Biochemist: The starting design is a nanobody against a trigger factor C-terminal domain-containing protein from the Patescibacteria group.

Target: MDQTQLQQNIVKELGLEELNEGTQKEILAKMTESVLKRITVNVLEKLSEPDLNEFEKMQQAGNAEAVDNFLKSKIENYEQVVQDTIIQFKEEMKDTIQTLKKDLV

Nanobody: QVQLQESGGGLVQPGGSLRLSCAASGRISLLSAVSWFRQAPGKEREFVAVATGNLLFIFYADSVQGRFTVSRDDAKNTVYLQMNSLKPEDTAVYYCAITRPLGGGGVYTYWGQGTQVTVSA

Modelled complex:
Amino acid sequence: MDQTQLQQNIVKELGLEELNEGTQKEILAKMTESVLKRITVNVLEKLSEPDLNEFEKMQQAGNAEAVDNFLKSKIENYEQVVQDTIIQFKEEMKDTIQTLKKDLV
Amino acid sequence: QVQLQESGGGLVQPGGSLRLSCAASGRISLLSAVSWFRQAPGKEREFVAVATGNLLFIFYADSVQGRFTVSRDDAKNTVYLQMNSLKPEDTAVYYCAITRPLGGGGVYTYWGQGTQVTVSA
């Protein structure tokens, strides 16, 4: 699956187009929150304990640029971890929605 | 105290194009999502688009799919909404929002002040 297909028509890909627009938006908002949390967990799992402590200090200070640069410097394939997490999350959501649609029919 | 500043709104004829900018007071992390919403007079705020990380997970509302595109310029800490083939029904105040995870397991969303887009003949 090419990158363009992964980024396009996700409402159709997940089978959400038949829901009313308000329900679609609510589901998409929850999915966005969930994917961000999963990215964070997977990224932080790559850090040593001293690096995790440093991350927490930077996050408390509100220095978003320092946080992103720090993660990139400490995690060899930081951007790939984010990418793989998103791809896996999409596949899991697709399976979940297919199951829910089967139960509703 | 994070600030978001939208710009690029204006008056345009049907079929025209505009590019909105959402500038953040700091780097937009790969751990964040950027969203665009809009609110027309007398209507509730509606979702337009959301993009995560480096644009690997993007959703568009059906009403804008194929006409609007989100993009990102990391050097400027700016996210863009390119709006093509504009229609009168796209007239609204457009808001950007950034959602980031919190250390306690929740998320936080901060909103811009909005920029007016008017599409009229």

How does it sit?

Structural biologist: It lies across target helices, with CDR1 around D68 and L71, CDR2 against M31 and I86, and CDR3 beside E33 and K37. Numbering is sequential, following no antibody scheme. Structures are predicted and outcomes come from a computed interface score, with nothing measured experimentally.

Biochemist: What do the binder substitutions I58L, G105S and V107S do?

Structural biologist: I58 touches target Q7, V107 meets target E33, and G105's backbone hydrogen-bonds to target K37. The score is essentially unchanged, so the starting design stays. L58 adds a backbone bond to target I10, perhaps offsetting the fading CDR3 contacts.

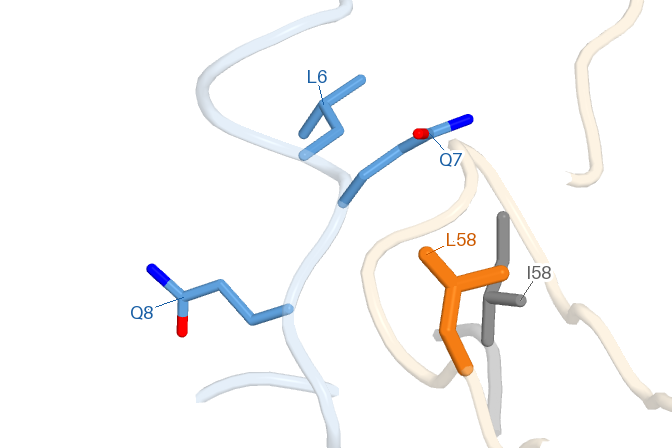
I58L near target Q7, with the old side chain gray, the new orange and target residues blue. Here and below, any dashes link polar atoms that lie close in one sampled model; only those that persist from model to model count as bonds in the text.

Biochemist: And A33G with T99N?

Structural biologist: A33 rests against target L36, which T99 grazes. This candidate is inferior by the score. Its pose is too uncertain to show why.

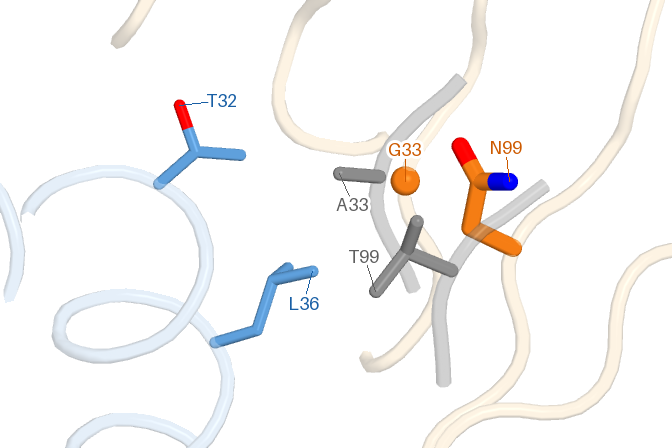
A33G and T99N near target T32 and L36.

Biochemist: What about L30I and T52I?

Structural biologist: In CDR1, L30 touches target Y78, E79 and V82, its backbone bonding to D68. In CDR2, T52 only skims the target around T32 and V35. The pair is superior by the score and becomes the best design so far. I30 lies against target D68, K72 and Y78, adding a backbone bond to Y78, while I52 settles onto target T32 and V35. Isoleucine probably suits that partly nonpolar surface better than threonine, though either substitution could be responsible.

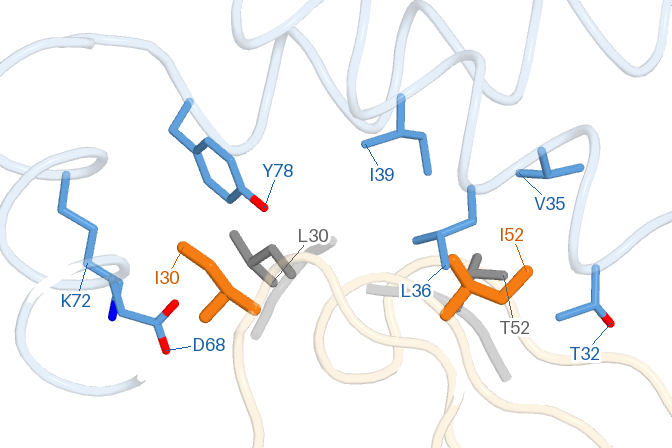
L30I and T52I with target T32, V35, D68, K72 and Y78.

Biochemist: From there, T99R and P101A?

Structural biologist: Both CDR3 residues touch target L36; P101 also meets target T40 and bonds through its backbone to Q59. The result is far inferior by the score. The binder shifts, R99 makes only glancing contact, and I30 loses target D68. A long, charged arginine may fit poorly beside leucine.

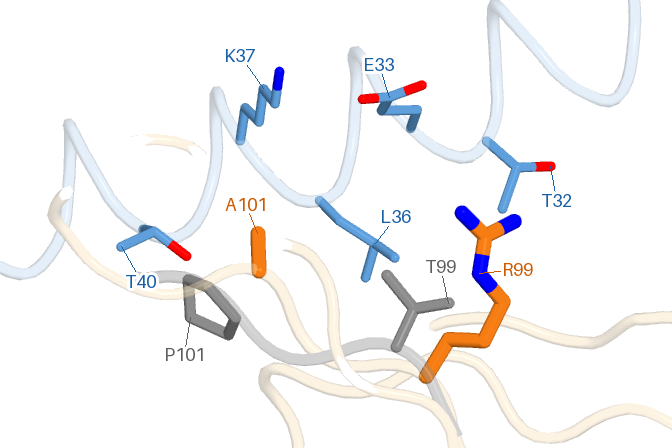
T99R and P101A near target E33, L36 and T40.

Biochemist: How about F57Y and G106R?

Structural biologist: F57 nestles among target I10, V35, I86 and K90, while G106 brushes target K37. By the score, this is inferior. Y57 loses target I10 and V35, and R106 finds no lasting partner. Tyrosine's hydroxyl may be unwelcome in this largely hydrophobic patch.

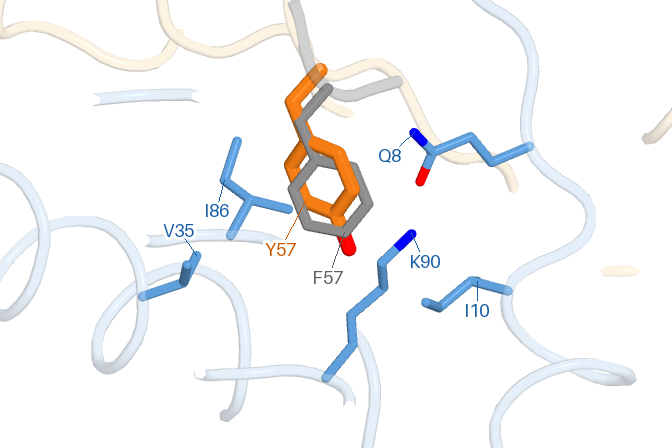
F57Y among target I10, V35, I86 and K90.

Biochemist: L56A, F57W and P101V together?

Structural biologist: L56 touches target V82, F57 occupies that patch, and P101 contacts target L36, T40 and Q59. The combination scores as inferior. W57 reaches target M31 and V101 touches target L36 and K37, but A56 disengages and framework E46 loses its salt bridge to target K25. Those losses may outweigh the gains.

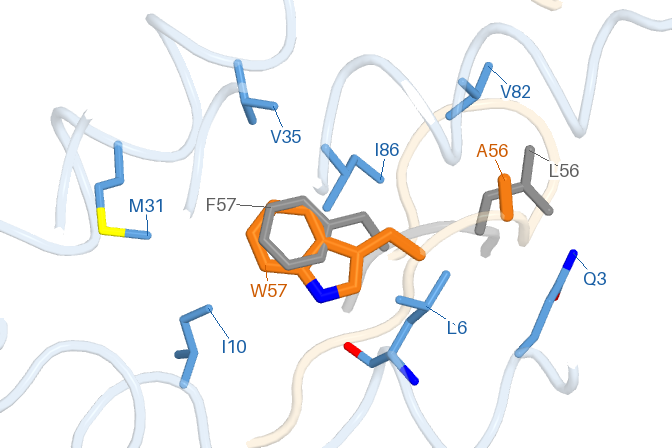
F57W and L56A with target M31, V35, V82 and I86.

Biochemist: What happens with T99S and G105S?

Structural biologist: T99 leans on target L36, and G105 grazes target K37. This candidate is far inferior by the score and cannot be placed reliably. Threonine's methyl group may matter against leucine, but its effect is not isolated.

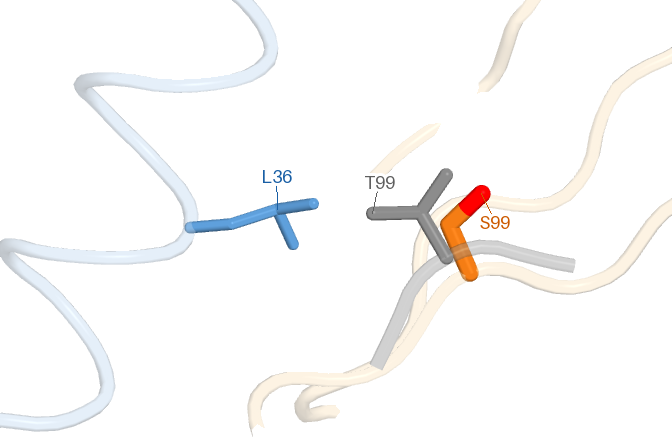
T99S beside target L36.

Biochemist: And R27N, S32R and R100S?

Structural biologist: R27 touches target A64 and E65 and forms a salt bridge with D68; S32 and R100 skim target L36. The score marks this as inferior. In a shifted pose, R32 takes over the bridge, N27 and S100 contribute little, and I30 loses target D68 and K72. Relocating the positive charge seems to unseat CDR1.

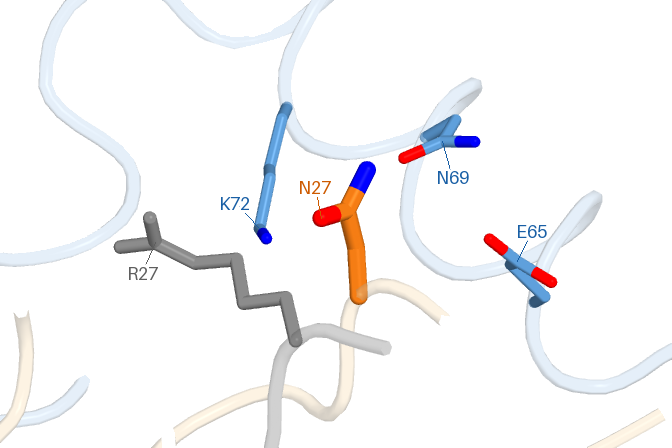
R27N near target E65, N69 and K72, with the old binder overlaid on the new pose.

Biochemist: What of I30L, I52T and L56R?

Structural biologist: These undo the isoleucines contacting target D68, Y78, T32 and V35, and put a charge by target V82. The outcome is far inferior by the score, with no dependable pose. Lost packing is plausible, but the arginine could also contribute.

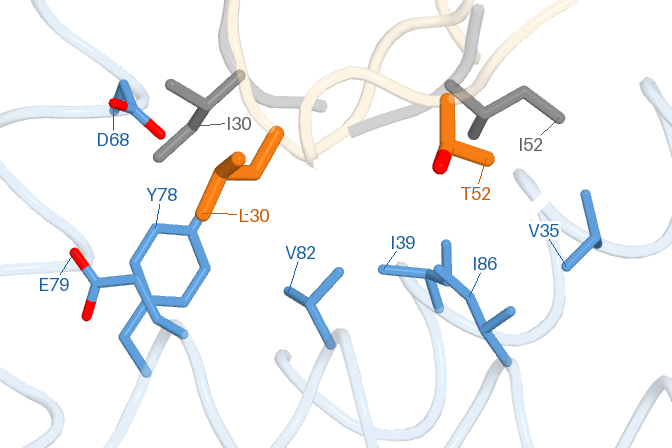
I30L and I52T with target V35, D68 and Y78.

Biochemist: S32V alone?

Structural biologist: S32 has only slight contact with target L36. Valine proves far inferior by the score. It hardly touches that leucine either, yet I30 loses its backbone bond to target D68 and R27 loses packing. A branched side chain may distort the loop.

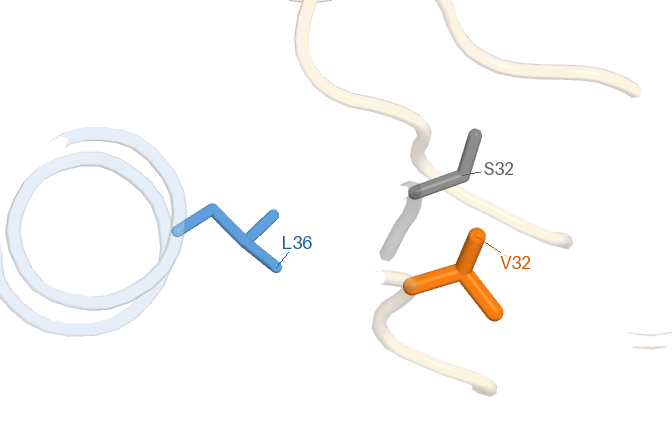
S32V beside target L36.

Biochemist: And L56A alone?

Structural biologist: L56 rests on target V82. Alanine is superior by the score and is carried forward. It only brushes target V82, Q83 and I86, while framework D62 gains a hydrogen bond to target N9. Less bulk may let the binder settle more favorably.

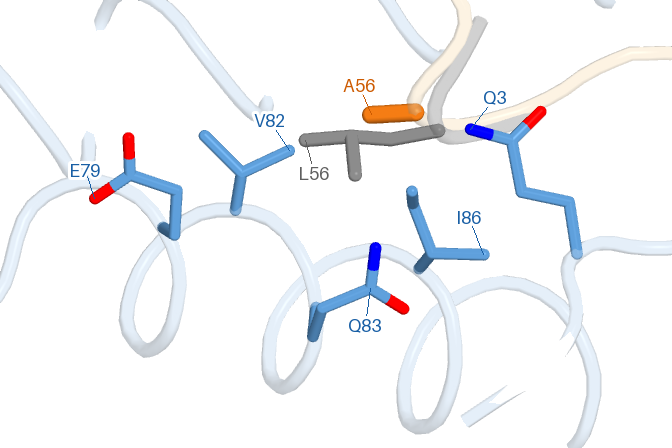
L56A near target V82, Q83 and I86.

Biochemist: How do S29L and F57L fare?

Structural biologist: S29 hydrogen-bonds to target D68, and F57 fills the hydrophobic patch. The score is about level, so neither is kept. L29 trades that bond for packing against target A64 and V67; L57 retains target V35 and I86 but loses I10 and K90. Gains and losses may cancel.

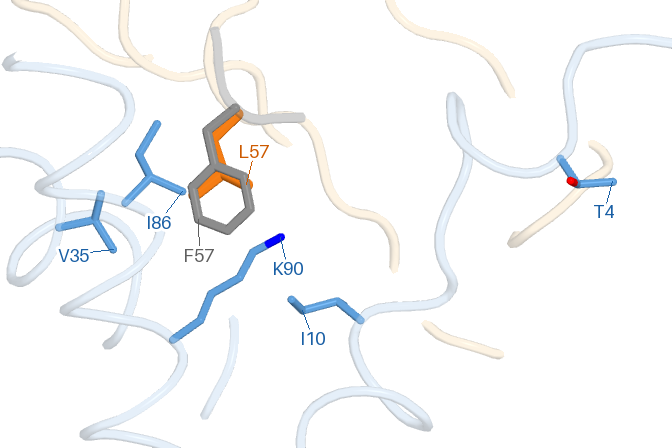
F57L among target I10, V35, I86 and K90.

Biochemist: What about N54G, F57W and Y108S?

Structural biologist: Only F57, in that same patch, steadily contacts the target. Superior by the score, this becomes the best design so far. W57 keeps phenylalanine's partners and adds target M31 and F89, so its larger ring probably fills the patch better. G54 and S108 make no lasting contact but could help indirectly.

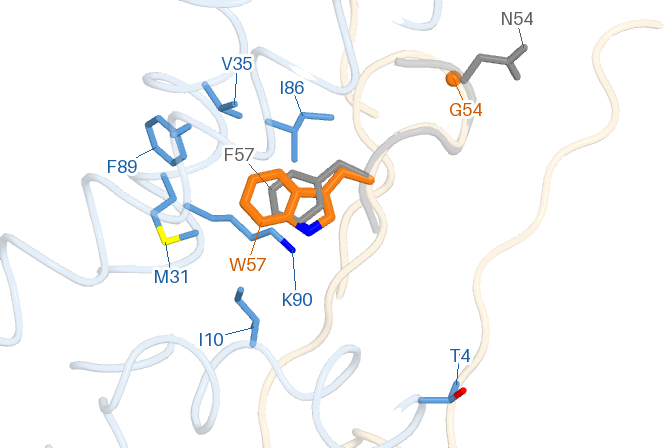
F57W and N54G with target I10, M31, I86 and F89.

Biochemist: P101V on that background?

Structural biologist: Here P101 touches target T40. The score is much the same, and proline stays. Valine adds target L36 and K37 without evident benefit. A56, W57 and V101 were inferior together earlier, so their effect apparently depends on the surrounding sequence.

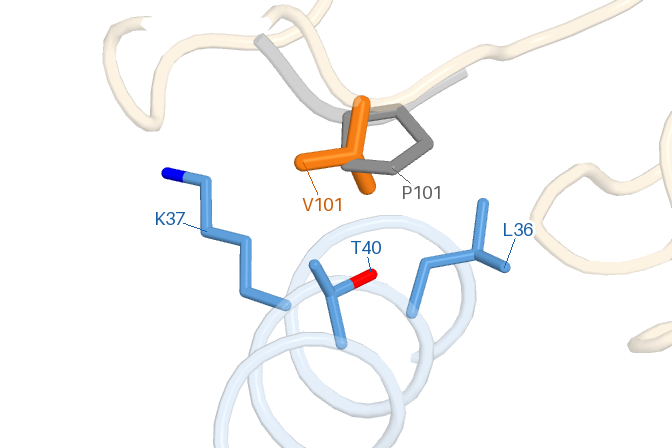
P101V beside target L36, K37 and T40.

Biochemist: And I52T, W57F and P101A?

Structural biologist: I52 covers target T32, V35 and L36, W57 spans its patch, and P101 meets target T40. This set is inferior by the score. T52 retains only target V35, and F57 lacks target M31, although A101 gains target L36 and K37. Thinner CDR2 packing is the likely cost.

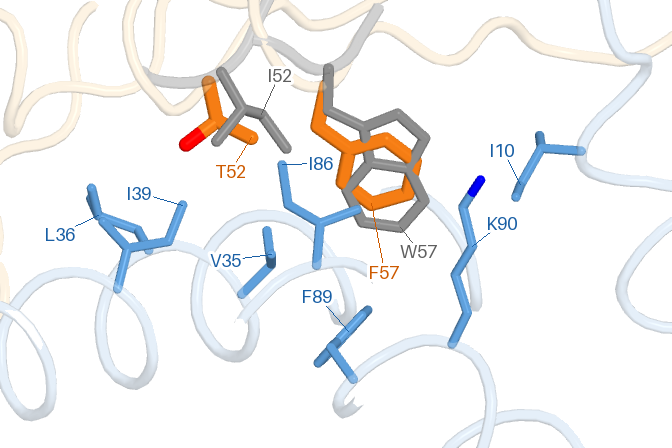
W57F and I52T with target I10, V35, L36 and I86.

Biochemist: What does L31A do?

Structural biologist: L31 sits against target F55 and L71. By the score, alanine is far inferior. It reaches neither, the pose moves, and I30 loses target D68. Leucine probably serves as a hydrophobic anchor for CDR1.

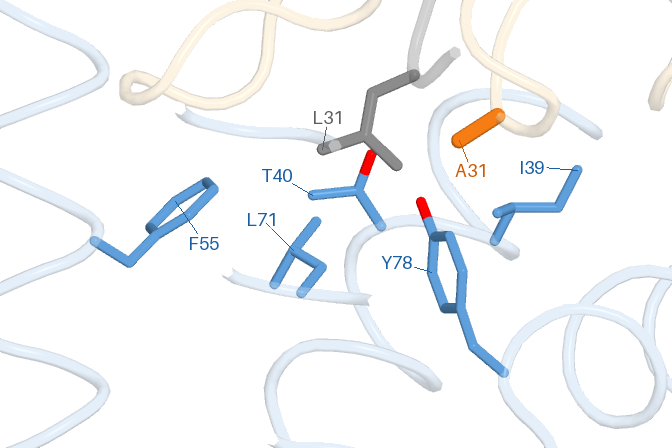
L31A near target I39, F55 and L71.

Biochemist: R27I, I30V and I52L?

Structural biologist: R27 and I30 both hold target D68, while I52 lies along target T32, V35 and L36. The candidate comes out far inferior by the score, with no trustworthy pose. Isoleucine cannot form the salt bridge, which may matter, but the substitutions cannot be separated.

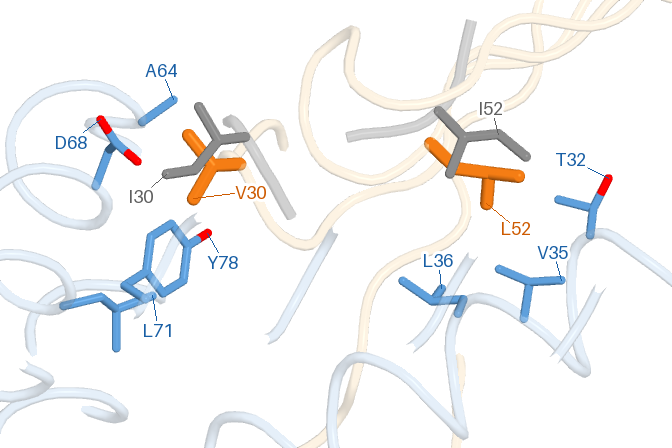
I30V and I52L with target T32, V35, D68 and Y78.

Biochemist: Which design is best overall?

Structural biologist: The one carrying L30I, T52I, N54G, L56A, F57W and Y108S. It is far superior to the start by the score, and its interface is confidently predicted.

Final design: QVQLQESGGGLVQPGGSLRLSCAASGRISILSAVSWFRQAPGKEREFVAVAIGGLAWIFYADSVQGRFTVSRDDAKNTVYLQMNSLKPEDTAVYYCAITRPLGGGGVSTYWGQGTQVTVSA

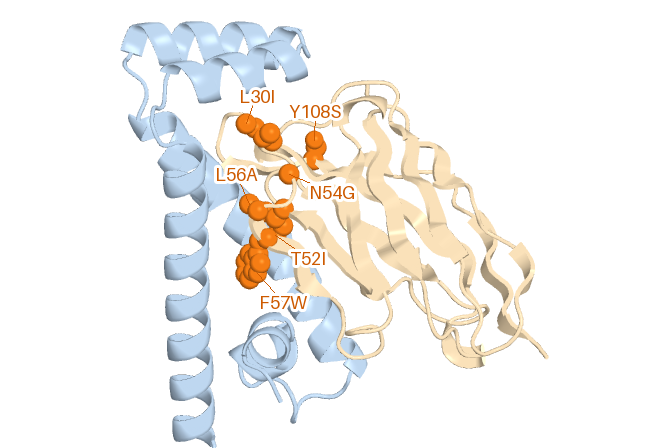
The final complex, with the target pale blue, the binder pale orange and changed side chains as orange spheres.

Biochemist: So what does this target want from a binder?

Structural biologist: The predictions favor hydrophobic anchors bordered by polar contacts. In CDR1, that means leucine at 31 against target F55 and L71, with R27's charge, S29's hydroxyl and I30's backbone engaging target D68, though S29 appears replaceable. In CDR2, they favor isoleucine at 52 against target V35, a large aromatic such as tryptophan at 57 between target M31 and I86, and a small alanine at 56. T99 covers target L36, framework E46 pairs with target K25, and position 101 tolerates valine.

They disfavor trimming L31 to alanine or putting valine at 32. Less certainly, because the evidence comes from combined substitutions, they also disfavor replacing R27 or T99, or placing a polar hydroxyl at 52 or 57.